Editing a helical minibinder against a Halomicroarcula DUF7344 protein

The starting design was a 63-residue minibinder whose two helices lay against a largely helical site on its target, a DUF7344 domain-containing protein from Halomicroarcula. All structures and effects described here were computed, not measured.

Target sequence: MAKEPDDGGPGDENTSNVHDGGPQFPRSVLEREFVYESLAHVRRRYLCCLLCGRSELRVDEAVSAIATWETEDGADISTSTRDRIRLALLHSHIPKLREHDVVDFDHHSGIVVPDENADAVLTALKAVGTRLSPEPTCTDSESA

Starting design: NHNLSKAEKRKIKELRETIEDLRAEIREYREKNAKAPSPATEQAIEVLQIFLRVAQKRLKELQ

Computed backbone of the complex, before any changes:
Amino acid sequence: MAKEPDDGGPGDENTSNVHDGGPQFPRSVLEREFVYESLAHVRRRYLCCLLCGRSELRVDEAVSAIATWETEDGADISTSTRDRIRLALLHSHIPKLREHDVVDFDHHSGIVVPDENADAVLTALKAVGTRLSPEPTCTDSESA
Amino acid sequence: NHNLSKAEKRKIKELRETIEDLRAEIREYREKNAKAPSPATEQAIEVLQIFLRVAQKRLKELQ
């Protein structure tokens, strides 16, 4: 039997009636595997935001920034929270980004650098805008 | 799962994990939007649904 003739129509509330005036997120960008895998997790989006405008990023800086973004204003950031974030970056998120040549990582120095596919991923992240990013600073020069 | 290579099995597992992460994130945004509706939250959900559809399509292609 062939594929089902219809997928139950997702309602097709076409986002074309969205009137914020901003550029639409180009869906074709996500069809490249490395783009959507890089951006499909909130912490990987944070990490990519931190790399915007930088030639390198220390893992410890990334841990501190992510912990701050995930913690309510005024709350203390515990050592255990930092350790959980560090482990997730080192064992899941950085390896995923390295797999797709988005970053390189030197585990001796603890430094993350952009790699061949960083520009494509950062461009896709800017197209998403601040709506998925927890910080508007991921854009170049704050020019909104 | 019959004639799948080790690489294909790993990719399927990763896609299923990605799908679950996206569904959880969408649920969180939907809860946030229910408490404090905003266009920004609605746009985030729409973008995450695009991510979800891409992951689901790729999973289907491997099966």

The binder's first helix made salt bridges: Lys11 with target Glu33 and Glu37, Glu14 with Lys96, and Glu25 with Arg45. Binder Glu14 also lay near the like charges of target Glu37 and Glu99. The second helix supplied the packing. Its Val47 met target Val128 and Leu132, Leu48 met Leu132, and Ile50 met Arg27. Binder Phe51 rested against target Leu30, Tyr36, Leu39 and Ala40, while Val54 and Arg58 lay on Tyr36. Every edit was made in the binder's parent sequence, meaning the best design at that point.

1. The candidate with p.Glu14Asp and p.Phe51His was predicted to bind far worse, and it could not be placed reliably. Aspartate has less reach toward target Lys96, and histidine is smaller and more polar than the phenylalanine that lay among hydrophobic target residues. Either could have been responsible.

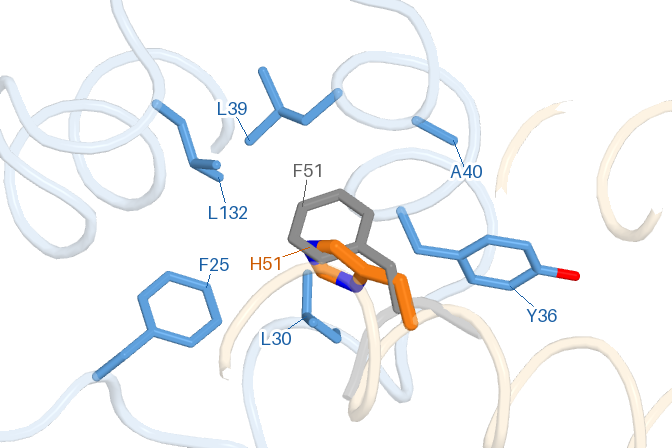
p.Phe51His is overlaid on the parent's pose near target Leu30, Tyr36, Leu39 and Ala40, with the old side chain gray, the new one orange and target residues blue. Each close-up shows one of several predicted models, with close polar atoms joined by dashes; the description keeps to bonds found in a majority of the models.

2. With p.Glu14Arg and p.Phe51His, predicted binding deteriorated sharply, again without a dependable pose. Arginine might have suited target Glu37 and Glu99, at the price of the Lys96 bridge. Two opposite charges at binder position 14 had now fared alike, casting suspicion on the shared histidine.

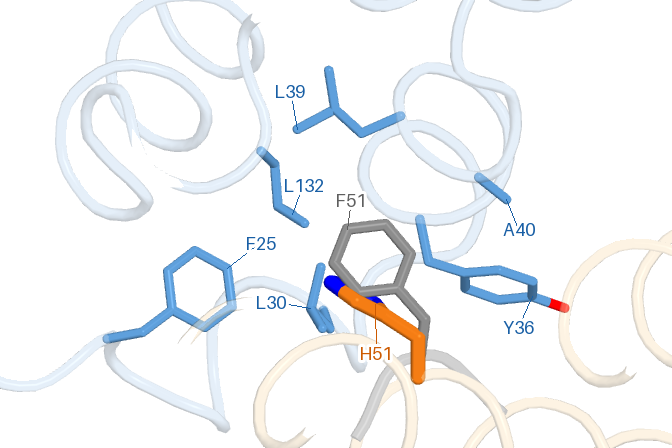
p.Phe51His is overlaid on the parent's pose beside target Phe25, Leu30, Tyr36 and Leu39.

3. Predicted affinity for the candidate with p.Lys11Leu, p.Ile50Leu, p.Arg58Ile and p.Lys60Arg fell steeply, and its placement was uncertain. Leu11 could not form salt bridges with target Glu33 and Glu37, and the side chains facing target Arg27 and Tyr36 changed shape. Removing two positive charges near an acidic patch may have mattered.

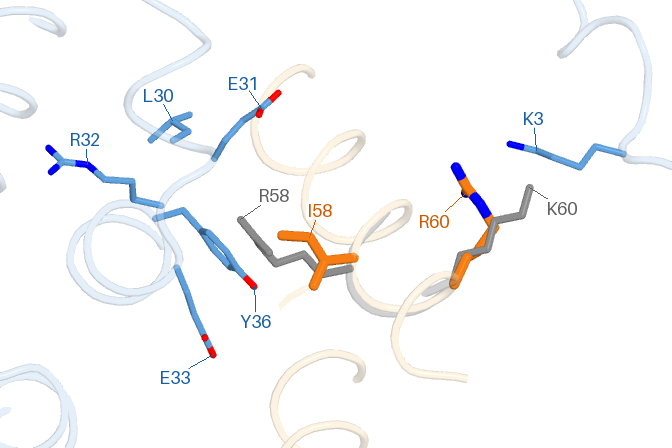
p.Arg58Ile and p.Lys60Arg are overlaid on the parent's pose near target Glu31, Glu33 and Tyr36.

4. Together, p.Val47Ala and p.Lys57Arg were highly favorable for predicted binding. Ala47 kept valine's contact with target Val128 but not with Leu132, and position 57 had no stable contact before or after. Binder Gln43 and Glu46 gained packing on target Phe25, and Gln43 on Val128, although Lys11 lost its bridge to Glu37. The smaller alanine may have let the helix settle closer, but it was not tested alone. This candidate became the parent sequence.

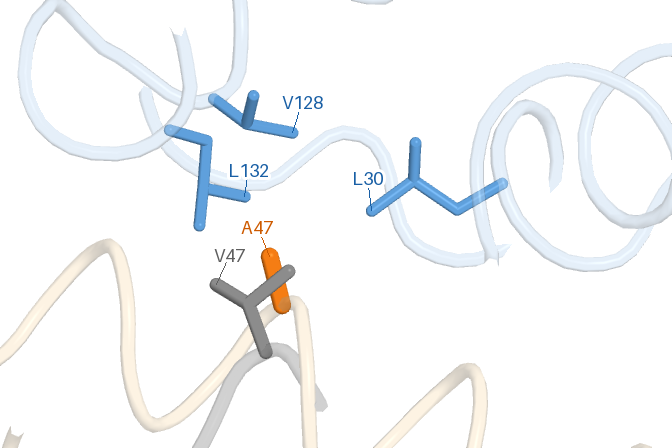
p.Val47Ala is shown with target Leu30, Val128 and Leu132.

5. Set against the new parent sequence, the p.Glu14Lys and p.Glu46Asp candidate was far inferior in predicted binding and had no trustworthy pose. Lysine put a like charge where glutamate had paired with target Lys96, and aspartate shortened the side chain that had rested on target Phe25.

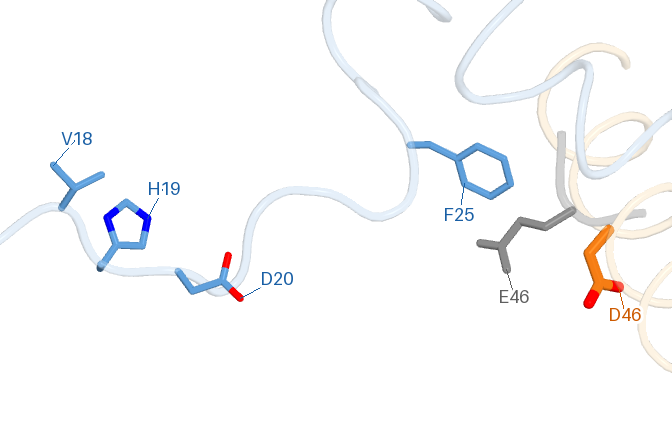
p.Glu46Asp is shown with target His19, Asp20 and Phe25.

6. The candidate with p.Glu25Pro and p.Ala55Val was expected to bind much worse, and its position was unresolved. Proline removed the partner of target Arg45 and, lacking a backbone amide hydrogen, probably disturbed the first helix. Branched valine may also have crowded target Tyr36, against which alanine had fitted.

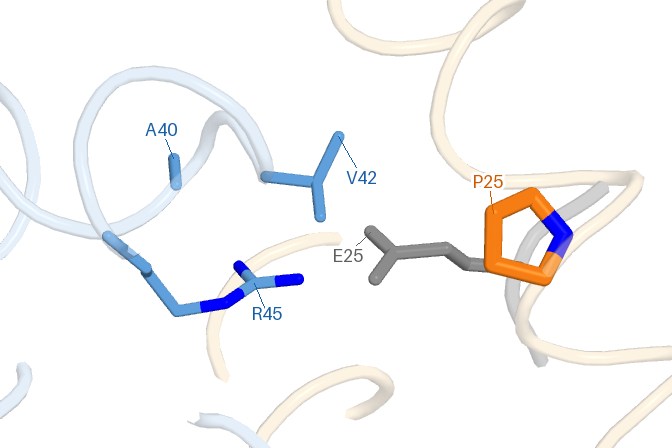
p.Glu25Pro is overlaid on the parent's pose near target Ala40, Val42 and Arg45.

7. With p.Asn1Pro, p.Thr41Tyr, p.Phe51Leu and p.Arg58Lys, modelled binding deteriorated greatly. Leu51 retained target Leu30 and Tyr36 but no longer reached Leu39 or Ala40, suggesting an underfilled pocket. Lys58 lay on target Tyr36 where arginine had grazed Glu33, while Pro1 and Tyr41 made no lasting contact. The binder shifted, and its Tyr29 lost both packing and a backbone hydrogen bond with target Arg131.

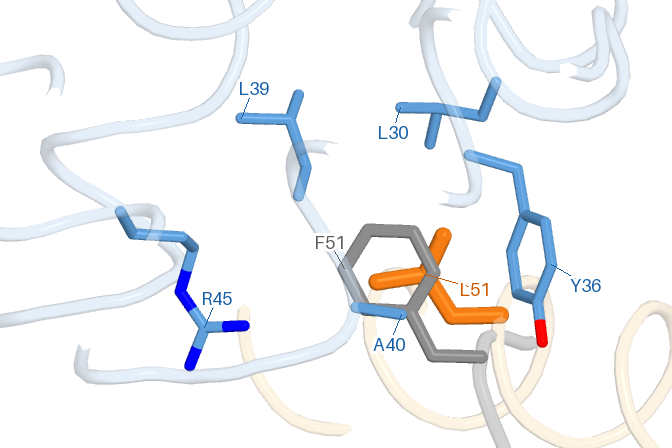
p.Phe51Leu is shown with target Leu30, Tyr36, Leu39 and Ala40.

8. Predicted affinity for the candidate with p.Glu14Arg, p.Tyr29Leu, p.Glu46Thr and p.Arg57Lys dropped sharply. Arg14 exchanged target Lys96 for bridges to Glu37 and Glu99, but Leu29 lost target Arg131 and Thr46 lost Phe25. Position 57 remained unengaged. The binder moved, and the new charge pairs apparently could not offset the losses.

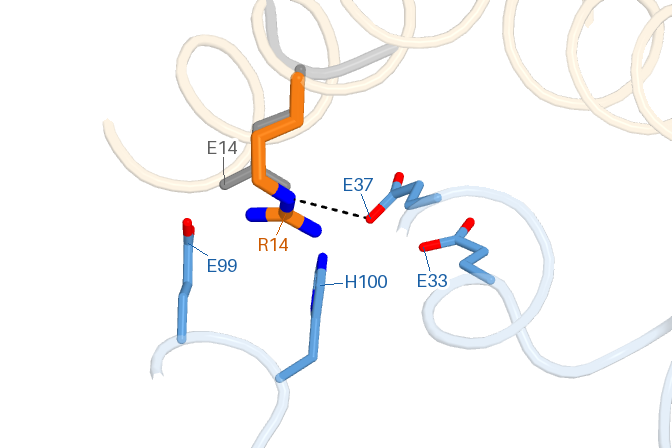
p.Glu14Arg is shown near target Glu37 and Glu99, with the parent binder overlaid on the new pose.

9. The combination of p.Ser5Thr, p.Lys11Tyr, p.Ala55Ser and p.Arg58Lys was favorable for predicted binding. Lys11 had by now no stable partner, whereas Tyr11 lay against target Glu37 and hydrogen-bonded to it. Ser55 replaced alanine's packing on target Tyr36 with a hydrogen bond, and Lys58 bridged to Glu33 while resting on Tyr36. Thr5 made no lasting contact. The new polar contacts plausibly outweighed lost packing on target Phe25, though no edit could be credited alone. This candidate became the parent sequence.

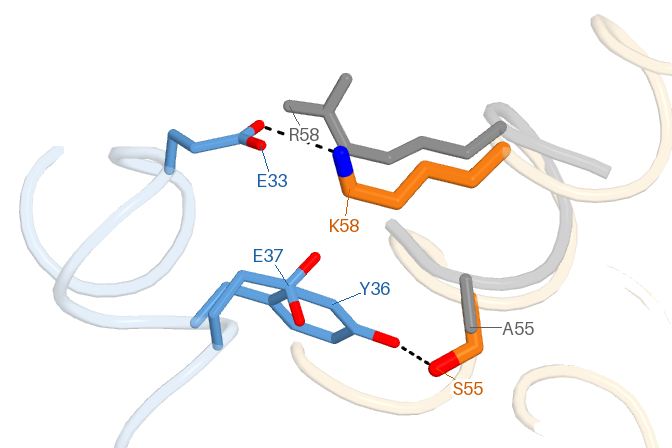
p.Arg58Lys and p.Ala55Ser are shown with target Glu33, Tyr36 and Glu37.

10. Compared with this parent sequence, the p.Glu42Arg and p.Phe51Leu candidate was far inferior in modelled binding. Leucine again fell short of target Leu39 and Ala40, the pose moved, and binder Ser55 lost its hydrogen bond to Tyr36. Binder position 42 had no stable contact with either charge, making the missing ring the likelier cause.

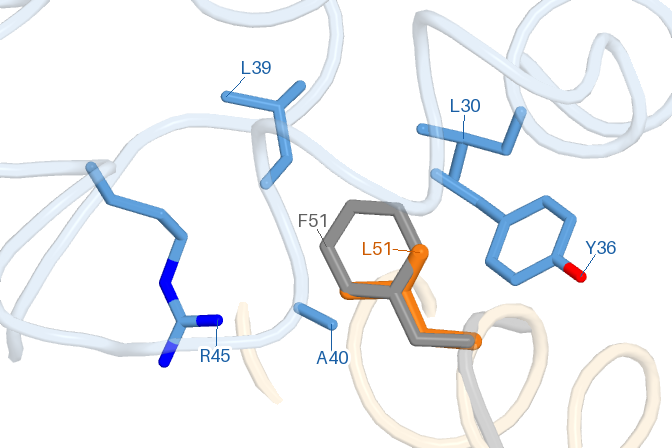
p.Phe51Leu is shown near target Leu30, Tyr36, Leu39 and Ala40, with the parent binder overlaid on the new pose.

11. The candidate with p.Ala36Glu, p.Ala44Pro, p.Phe51Leu and p.Val54Ile was predicted to bind far worse. Leu51 reached target Leu132 but gave up Leu39 and Ala40. Pro44 kept target Arg131, lost Leu132 and may have strained the second helix. Ile54 preserved valine's contacts with target Glu31 and Tyr36, and the binder's loop residue 36 stayed unengaged.

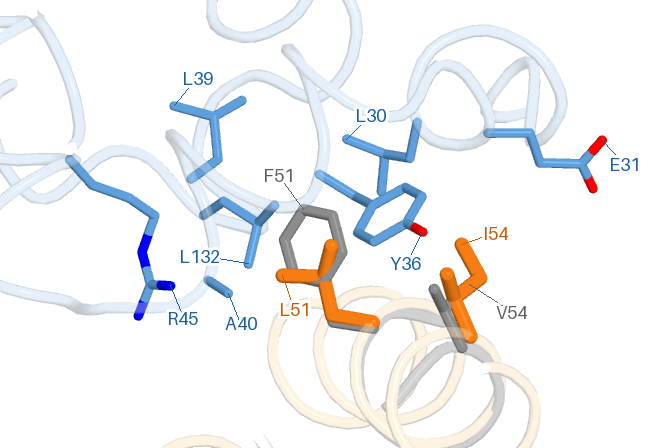
p.Phe51Leu and p.Val54Ile are shown with target Leu30, Glu31, Tyr36 and Leu132.

12. With p.Tyr29Lys and p.Leu48Ile, predicted binding deteriorated. Lys29 lost tyrosine's packing and hydrogen bond with target Arg131, whose charge it shared, and Ile48 only brushed target Leu132. New contacts elsewhere, including a hydrogen bond from binder Asp21 to target His41, apparently did not compensate.

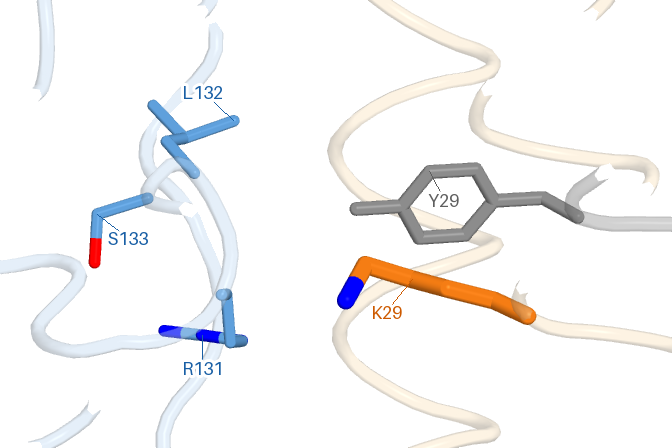
p.Tyr29Lys is shown with target Arg131, Leu132 and Ser133.

13. Expected affinity for the candidate with p.Thr18Asn, p.Tyr29Ser, p.Ala40Gln and p.Glu46Leu fell greatly, and no reliable pose emerged. Binder Thr18 and Ala40 had touched the target only lightly, and Glu46 no longer had a stable contact. The clearest loss was therefore the ring that had lain along target Arg131, though the cause remained uncertain.

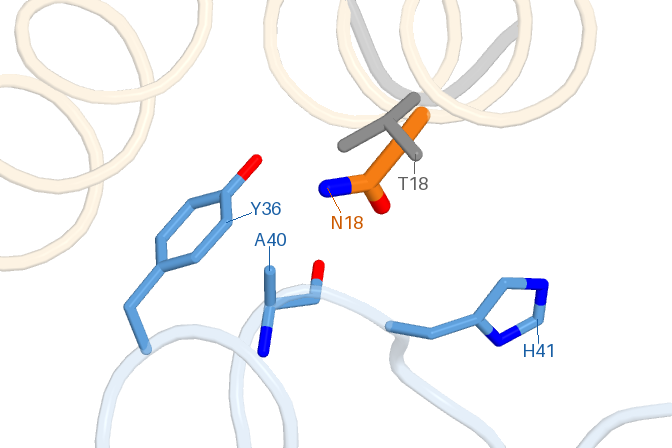
p.Thr18Asn is overlaid on the parent's pose near target Tyr36, Ala40 and His41.

14. Together, p.Ile50Asn, p.Phe51Leu, p.Arg53Met and p.Val54Ala were highly unfavorable for predicted binding and left the placement in doubt. Arg53 had been unengaged, but the other edits thinned the second helix's hydrophobic face. Polar asparagine replaced the isoleucine on target Arg27 and Leu30, leucine replaced the central ring, and alanine offered less surface to target Glu31 and Tyr36.

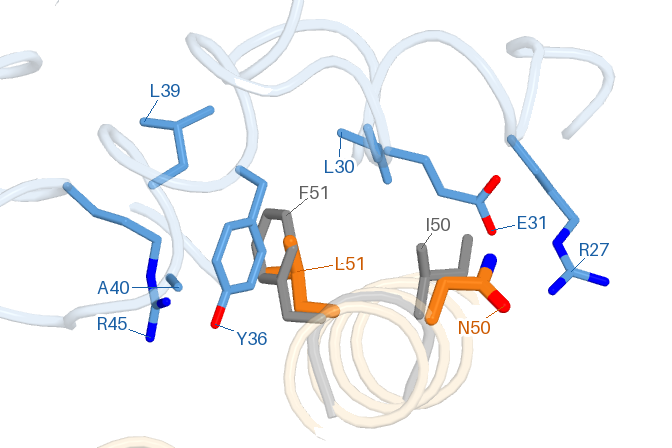
p.Phe51Leu and p.Ile50Asn are overlaid on the parent's pose near target Arg27, Leu30, Tyr36 and Leu39.

15. Against the parent sequence, the p.Leu48Ala and p.Phe51Leu candidate proved far inferior in computed binding. Ala48 left target Leu132, and Leu51 moved onto Tyr36, Leu39, Arg45 and Val128. Binder Tyr11 lost target Glu37, and Glu14 lost Lys96. Shrinking two packing residues seemingly let the whole binder slide.

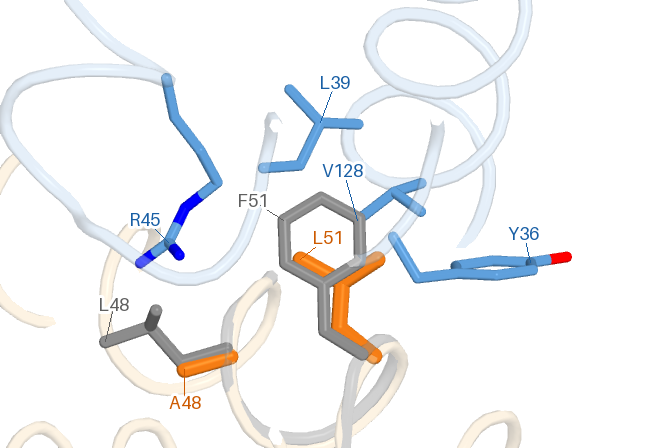
p.Phe51Leu and p.Leu48Ala are shown near target Tyr36, Leu39, Arg45 and Val128, with the parent binder overlaid on the new pose.

16. The candidate with p.Tyr29Trp, p.Ala44Arg, p.Ala47Leu and p.Phe51Trp was predicted to bind much worse. Trp51 kept phenylalanine's partners, reached target Val128 and hydrogen-bonded to the Leu30 backbone, while Leu47 added target Arg27 and Leu30. However, the pose shifted, Trp29 and Arg44 lost target Arg131, and binder Glu14 lost Lys96. The added bulk probably displaced the binder, so local gains did not make a better interface.

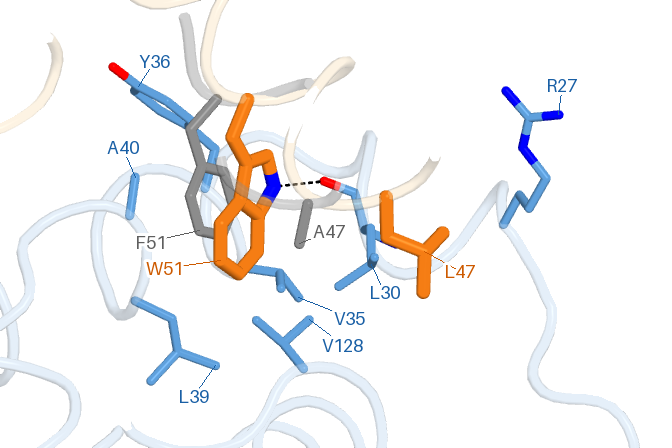
p.Phe51Trp and p.Ala47Leu are shown with target Arg27, Leu30, Tyr36 and Val128.

17. With p.Tyr11Leu, p.Glu25Phe, p.Glu46Asp and p.Phe51His, predicted binding deteriorated severely, and the binder could not be placed with confidence. Leu11 could not hydrogen-bond to target Glu37, binder Phe25 could not form a salt bridge with Arg45, and histidine again brought polarity to the hydrophobic center. Any of these might have contributed.

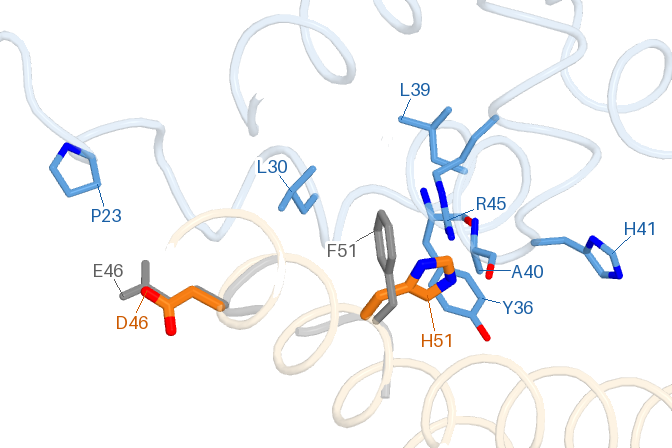
p.Phe51His and p.Glu46Asp are overlaid on the parent's pose near target Leu30, Tyr36, Leu39 and Ala40.

Candidate 9 was the best overall, with a confidently modelled interface and far better predicted binding than the starting design. It carried p.Ser5Thr, p.Lys11Tyr, p.Val47Ala, p.Ala55Ser, p.Lys57Arg and p.Arg58Lys.

Final design: NHNLTKAEKRYIKELRETIEDLRAEIREYREKNAKAPSPATEQAIEALQIFLRVSQRKLKELQ

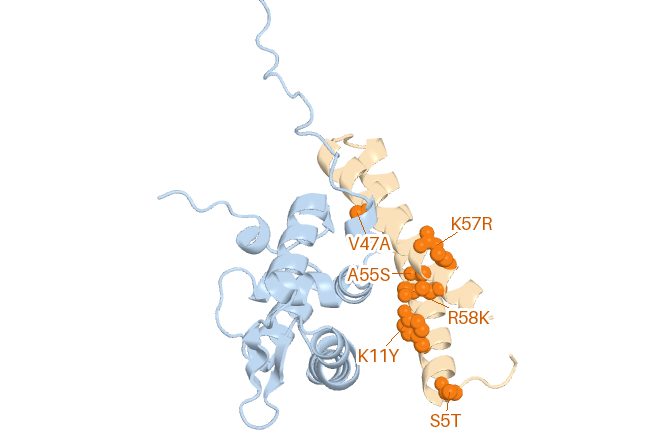
The final complex is shown with the target pale blue, the binder pale orange and side chains that differ from the start as orange spheres.

The predictions favored a closely fitted hydrophobic center, with binder Phe51 against target Leu30, Tyr36, Leu39 and Ala40, flanked by Leu48, Ile50 and Val54. Small alanines at binder positions 44 and 47 suited the target helix bearing Val128, Arg131 and Leu132, which also received backbone hydrogen bonds from binder Tyr29 and Gln43. Around this center, they favored acidic binder residues at 14 and 25 for target Lys96 and Arg45, hydroxyl groups at 11 and 55 for Glu37 and Tyr36, and lysine at 58 for Glu33. They disfavored candidates that replaced binder Phe51, Tyr29 or Glu14, put proline in a helix, or added bulk at 44 and 47. Because edits always came in groups, these preferences remained inferences, best supported at position 51.